# Tuning a nanobody against a wheat glutaredoxin domain

The target is a glutaredoxin domain-containing protein from wheat (Triticum): MVSSTNEVRRTVQERPVVVVGRPECCLAVVARHLLLRQGVNPAVLEVSYDADPATLVYALRSKDDNTKLVTDVAFPVVFVGGRLLGGLDRLITMHIAEELVPLLRQAGALWL

The starting nanobody is: QVQLQESGGGLVQAGGSLRLSCTASGRTSSILLMGWFRQAPGKEREFVATVLWIDGFTDYADSVKGRFTISRDNAKNTVYLQMNSLKPEDTAVYYCAAIAIYSGRGRSASEYWGQGTQVTVSS

Predicted complex (target, then binder):
């Protein structure tokens, strides 16, 4: 089921970890699998096939935020603690560096 | 860069079993994860099962839990899907997938797909 930008925004605000991808995106499955391995069950949302990840990320920024457009992002995009973490490459990098669990704990996705 | 060769599909009666295999070749040291997706006629491709290469951690779609088992042989770069208690709704083309990470900047993940193997479950 395809989620609207407003549904994505609400989920990012409500859930500690959100993975957003295109329908049938196997890389979103990888992101989910890596998070499950750490004991986190993320919200996984699908957006339109023709959605642009940079446009989506820009649309989700707060109204008070005048930050520049993020141009080097690809689906799946991962949000932790209501903030953009990045794409799958960022998630994998943090996993390999053993930095992912501390980030997840800081966001309230893991206990202790 | 990574090539995938599937085998083991075929025709089977409901309640039967099949075992699919998929062997990876090429730049296999970069493989993070392998798994299976399937596509039935007129339907979208769906996730079936995946295994993380480094530690063997597995994940399954709810529709196949308890009936299908994914396993790996790291020495042969091969993943298996044991499909038991097959139902007509399992009829689909099954695709092997691999996710590989290219070194250099430590970032890019690429997806690789096999050509698919037909599984047909008759009632």
């Amino acid at each position: 089921m395809v989620s609207s930008t407003n549904e994505v925004r609400r989920t990012v605000q409500e859930r500690p970890v959100v993975v957003v991808g295109r329908p049938e995106c196997c890389l979103a499955v990888v992101a989910r699998h890596l998070l499950l391995r750490q004991g986190v069950n993320p919200a996984v949302l699908e957006v339109s096939y023709d959605a642009d990840p940079a446009t989506l990320v820009y649309a989700l920024r707060s109204k008070d935020d005048n930050t520049k457009l993020v141009t080097d992002v690809a689906f799946p995009v991962v949000f932790v603690g209501g903030r953009l973490l990045g794409g799958l490459d960022r998630l994998i990098t943090m996993h390999i560096a053993e930095e992912l669990v501390p980030l997840l704990r800081q966001a309230g996705a893991l206990w202790l | 860069q990574v090539q995938l060769q599937e085998s083991g599909g075929g025709l089977v009666q409901a309640g039967g079993s099949l075992r699919l295999s998929c062997t990876a070749s090429g730049r296999t040291s970069s493989i993070l994860l392998m798994g299976w997706f399937r596509q039935a006629p007129g339907k979208e491709r769906e996730f079936v099962a995946t295994v993380l290469w480094i530690d063997g951690f597995t994940d399954y779609a709810d529709s196949v839990k308890g009936r299908f088992t994914i396993s790996r042989d790291n020495a042969k770069n091969t993943v298996y899907l044991q499909m038991n208690s097959l139902k007509p709704e399992d009829t689909a083309v099954y695709y092997c997938a691999a996710i590989a990470i290219y070194s250099g900047r430590g970032r890019s993940a690429s997806e690789y797909w096999g050509q698919g193997t037909q599984v047909t479950v008759s009632s």

Numbering runs sequentially along each chain, without an antibody scheme. The site is mostly helical. On the target, L27, V30, L36 and I92 offer greasy surface, H33 offers a ring that can hydrogen bond, and R32 and R37 supply positive charge. All three CDRs and part of the nanobody's framework meet this face.

However reasonable they look, the structures and binding effects here are computed, not measured. Each mutant is compared with the parent, the best design up to that point.

## 1. D59Y and I101V

This mutant comes out behind in the prediction. In the parent, D59 in CDR2 forms a salt bridge with target R32, and I101 in CDR3 rests on target I92. The changes remove a charge and trim a hydrophobic side chain, but no reliable pose emerges to show which matters.

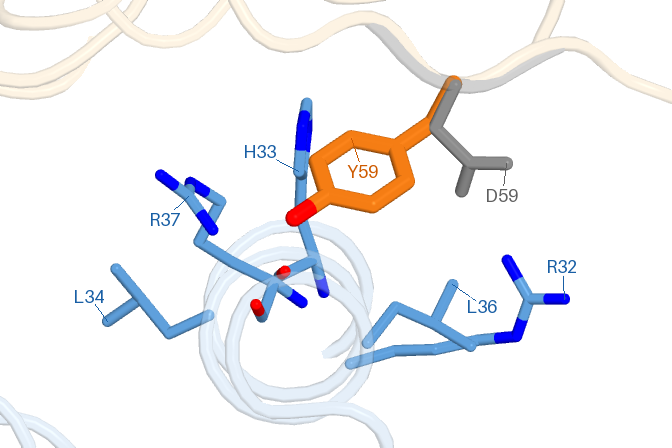
D59Y overlaid on the parent's pose near target R32, H33 and L36, with the old side chain gray, the new one orange and the target blue. Here and below, any dashes link polar atoms that lie close in one sampled model; a bond that most other predictions lack is treated as absent in the text.

## 2. V51T and L52H

The pair is predicted to be deleterious. Both sit in CDR2, where V51 only grazes the target and L52 lies against target H33, L34 and R37. A more polar histidine may suit that spot less well than leucine, though the mutant's pose is too uncertain to check.

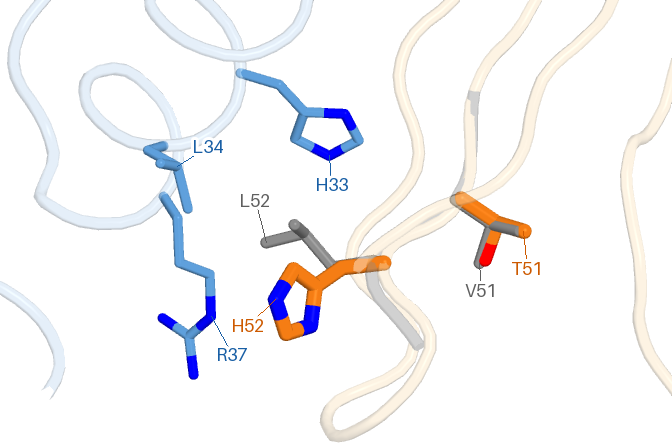
L52H and V51T overlaid on the parent's pose, beside target H33, L34 and R37.

## 3. L33W, D59Y and A109H

Together these make a better predicted binder, which becomes the parent. In CDR1, W33 keeps leucine's contacts with target V30 and H33 and adds a hydrogen bond to that histidine. Y59 trades the salt bridge for a hydrogen bond to target R32 and extends to target L36. In CDR3, A109 hardly reached the surface, whereas H109 meets target L88, D89 and I92 and hydrogen bonds to D89.

Larger rings with polar groups plausibly suit this mixed surface, but the credit is shared. D59Y also appeared in mutant 1, so its companions evidently matter.

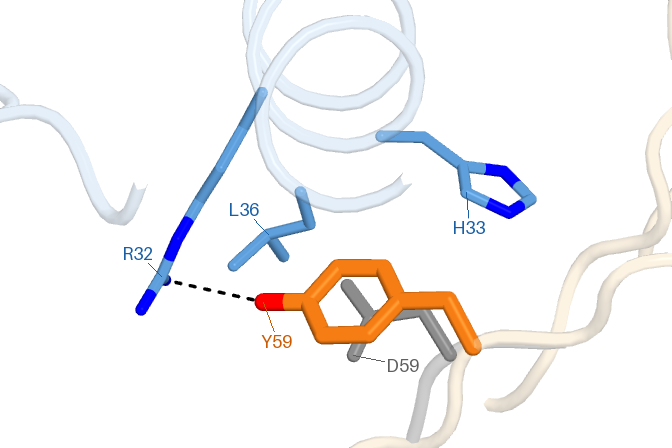
D59Y with target R32, H33 and L36.

## 4. R107Y and S108K

These CDR3 changes are predicted to be advantageous, and both carry forward. R107 only brushed target D89, while Y107 settles against target T93 and I96. Position 108 stays at the fringe of D89 as either serine or lysine. The tyrosine's new packing is the likelier explanation, although it is not tested alone.

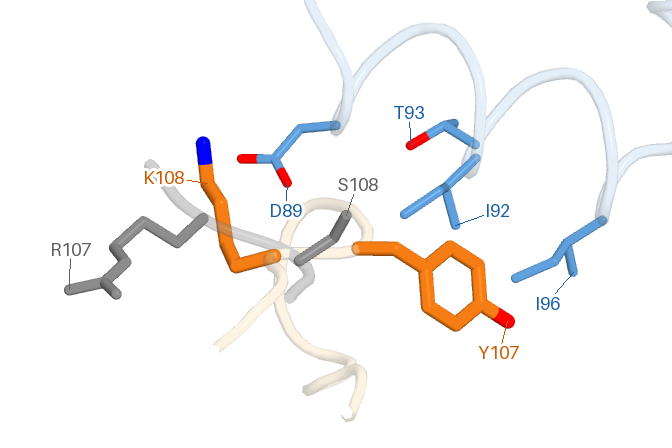
R107Y and S108K near target D89, T93 and I96, with the old binder overlaid on the new pose.

## 5. F57L and Y107E

The mutant falls far behind in the prediction and has no dependable pose. In the parent, F57 in CDR2 covers target H33, L36 and R37, and its backbone hydrogen bonds to H33. Leucine offers less flat surface there, while E107 replaces the ring against target I96 with a charge. Either could be costly.

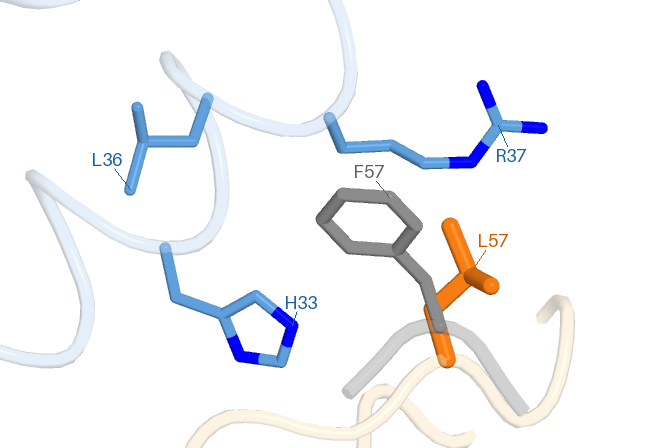
F57L beside target H33, L36 and R37.

## 6. Y59W, Y107F and E111D

This set is predicted to be harmful. W59 still lies on target H33 and L36 but loses tyrosine's hold on R32, and the backbone hydrogen bond from nearby F57 disappears. F107 keeps target T93 and I96, adding a backbone hydrogen bond to T93, and D111 in CDR3 gains contact with target L27. The losses cluster in CDR2, suggesting that position 59 benefits from tyrosine's shape and hydroxyl.

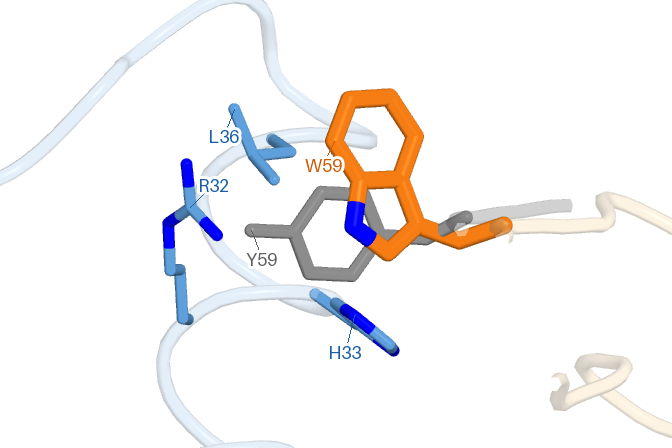
Y59W with target R32, H33 and L36.

## 7. T58Q, H109M and E111I

The result is a poorer predicted binder. Position 58 in CDR2 remains peripheral, and I111 picks up target L27. M109 touches target L88 and I92 but loses the side-chain and backbone hydrogen bonding that H109 made with D89. The added greasy contact probably cannot repay that polar loss.

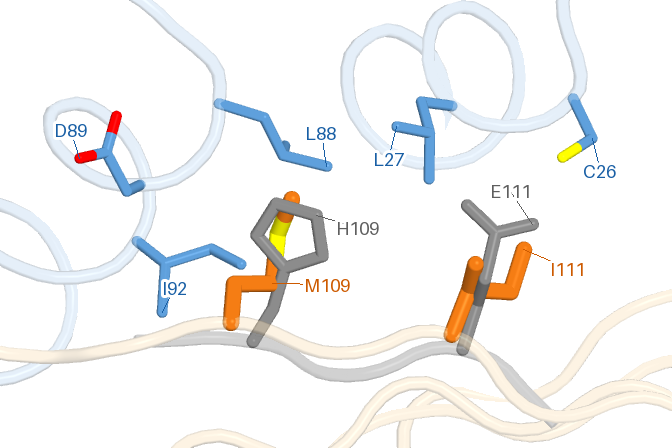
H109M and E111I among target C26, L27, L88, D89 and I92.

## 8. F57N and Y107F

The prediction makes this pair severely damaging, with no trustworthy pose. Asparagine is small and polar, a poor substitute for the ring across target H33, L36 and R37. Since F107 kept its contacts in mutant 6, suspicion falls mainly on position 57.

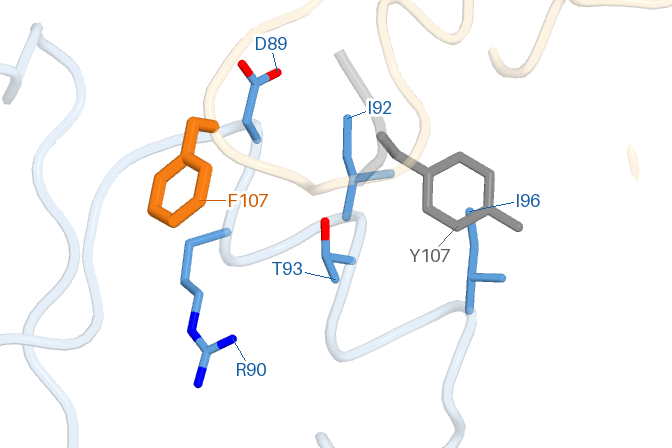
Y107F overlaid on the parent's pose, near target D89, T93 and I96.

## 9. L52G and I101L

This mutant comes out far behind in the prediction. Glycine removes the side chain that met target L34 and R37 and may loosen CDR2. L101 moves the branch point of the residue facing target I92. With the pose unresolved, these effects cannot be separated.

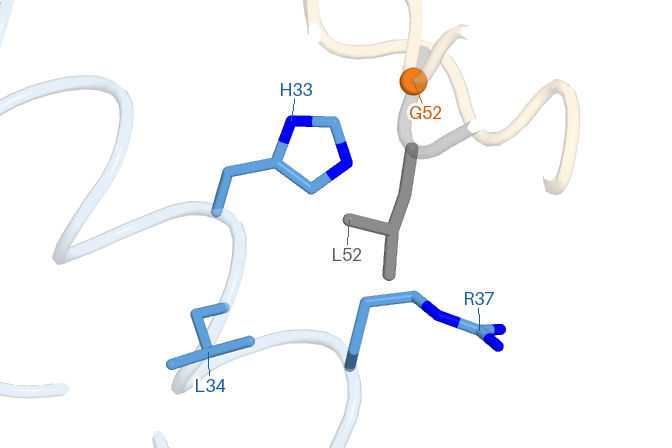
L52G beside target H33, L34 and R37.

## 10. L32W and I101V

The combination is predicted to be beneficial and becomes the new parent. In CDR1, L32 sat on target I92 alone, but W32 spreads across I92, H95 and I96. The smaller V101 still reaches I92, and Y59 gains target V29. The broad indole seems the likelier source of the gain, since valine adds no new partner.

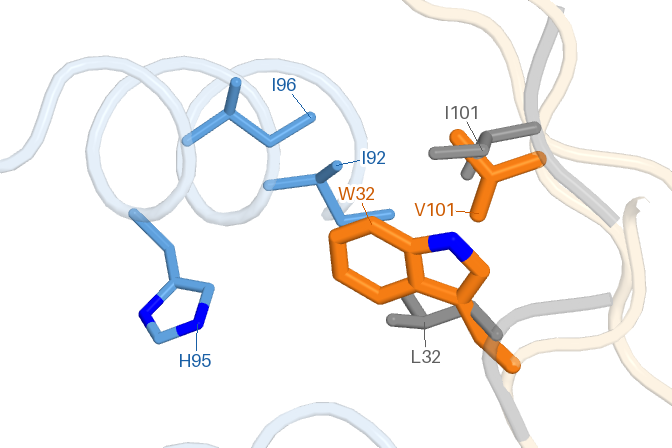
L32W and I101V against target I92, H95 and I96.

## 11. Y107G and K108R

These changes are predicted to be strongly deleterious. G107 gives up the packing on target T93 and I96, while R108 stays as marginal to target D89 as lysine was. Elsewhere, binder W33 loses target H33 and binder H109 loses target L27. Removing the ring may both uncover the helix and let CDR3 shift.

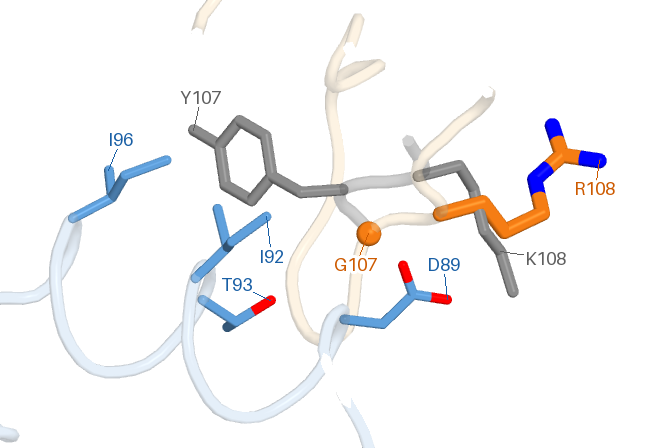
Y107G and K108R near target D89, T93 and I96.

## 12. L52S, F57Y and H109Q

Here the prediction gives a much poorer binder, without a credible pose. Serine shortens the side chain against target R37, tyrosine adds a hydroxyl to the ring over target H33 and L36, and glutamine replaces the ring beside target L88 and D89. With all of these disturbed at once, the cause stays open.

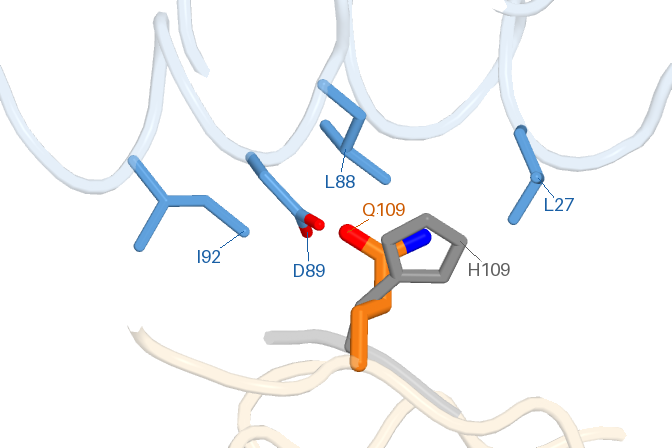
H109Q overlaid on the parent's pose, among target L27, L88, D89 and I92.

## 13. F57I and E111F

This pair is predicted to be very harmful. I57 only skims target R37, losing the packing on H33 and L36 and the backbone hydrogen bond. F111 gains target L27, but binder W32 slips off target I96 and binder W33 off target H33. Hydrophobicity alone seems insufficient at 57, where the flat ring may help seat the whole nanobody.

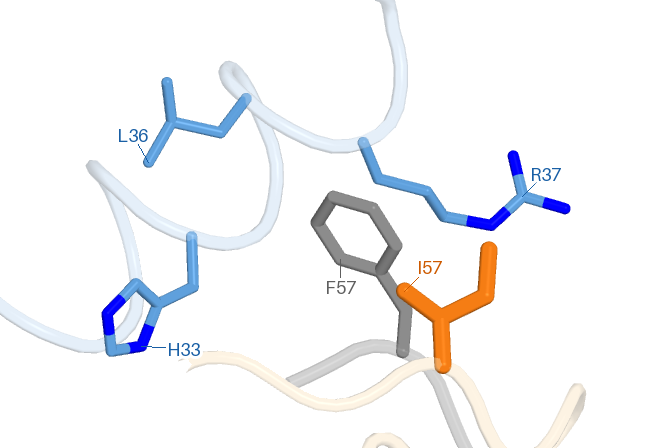
F57I beside target H33, L36 and R37.

## 14. D55Y and I99L

The mutant lands well behind in the prediction, and its pose is uncertain. D55Y removes CDR2's salt bridge to target R37, and I99L reshapes the CDR3 side chain on target V30. Losing the charge pair is an appealing explanation, but the leucine could also fit badly.

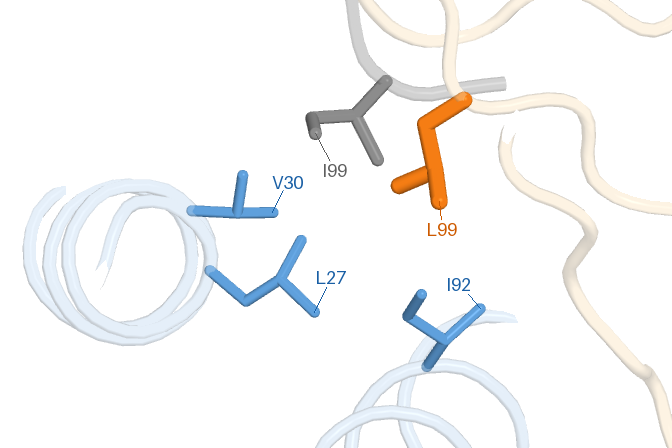
I99L near target L27, V30 and I92.

## 15. W32F, I99K and Y107I

These are predicted to be highly damaging, and no convincing pose is found. F32 and I107 both shrink side chains that cover target I96, while K99 puts a charge where isoleucine met target V30. Burying lysine is usually expensive, though any of these could contribute.

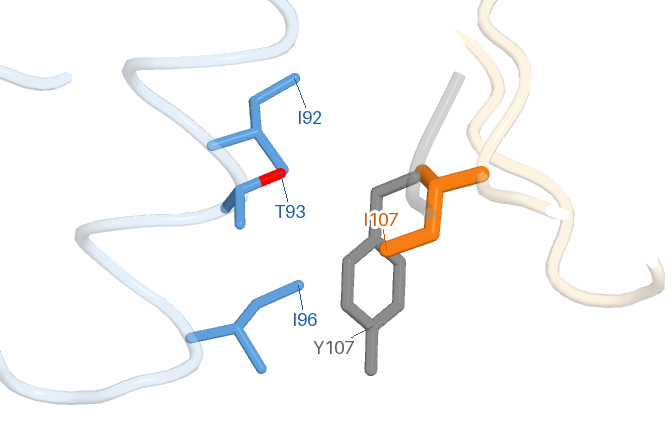
Y107I overlaid on the parent's pose, beside target I92, T93 and I96.

## 16. W33L, Y59D and Y107R

Restoring these starting residues gives a far poorer predicted binder. L33 keeps target V30 and H33 but loses I92. D59 regains the salt bridge to target R32 while giving up V29 and L36, and R107 no longer packs on target T93 and I96. Binder W32 also loses target I92. As a group, the aromatics appear to be worth more than the recovered charge pair.

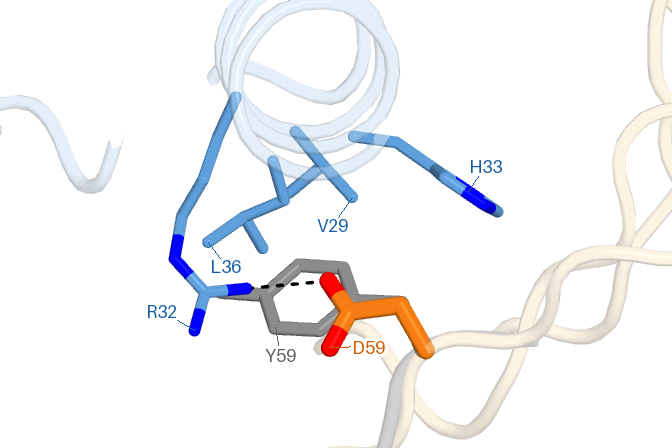
Y59D with target V29, R32, H33 and L36.

## What this target wants

The best design is mutant 10, which carries L32W, L33W, D59Y, I101V, R107Y, S108K and A109H: QVQLQESGGGLVQAGGSLRLSCTASGRTSSIWWMGWFRQAPGKEREFVATVLWIDGFTYYADSVKGRFTISRDNAKNTVYLQMNSLKPEDTAVYYCAAIAVYSGRGYKHSEYWGQGTQVTVSS

It comes out far ahead of the start in the prediction, with a moderately confident interface.

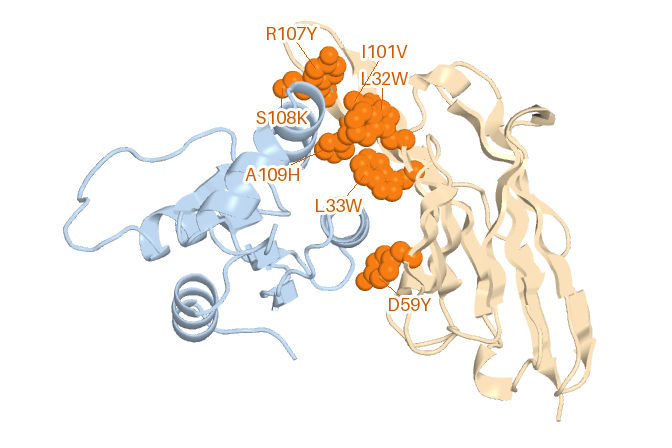
The final complex, with the target pale blue, the binder pale orange and the changed side chains as orange spheres.

The predictions favor broad aromatic coverage of two helical patches. On the first, binder F57 lies across target H33, L36 and R37, Y59 packs alongside and hydrogen bonds to target R32, and W33 covers target V30 and H33. On the second, binder W32 and Y107 cover the stretch from target I92 to I96.

Around those rings, the predictions favor aliphatic side chains at binder positions 52, 99 and 101, plus matched polar partners: D55 for target R37 and H109 for target D89. Framework F37, F47 and W113 rest on target C26 and V29.

Changes to avoid include replacing F57, putting a charge or glycine at 107, and making 52 small or polar. Extra contact with target L27 from position 111 never rescues a mutant. Because the changes always come in groups, each of these single-position preferences remains an inference.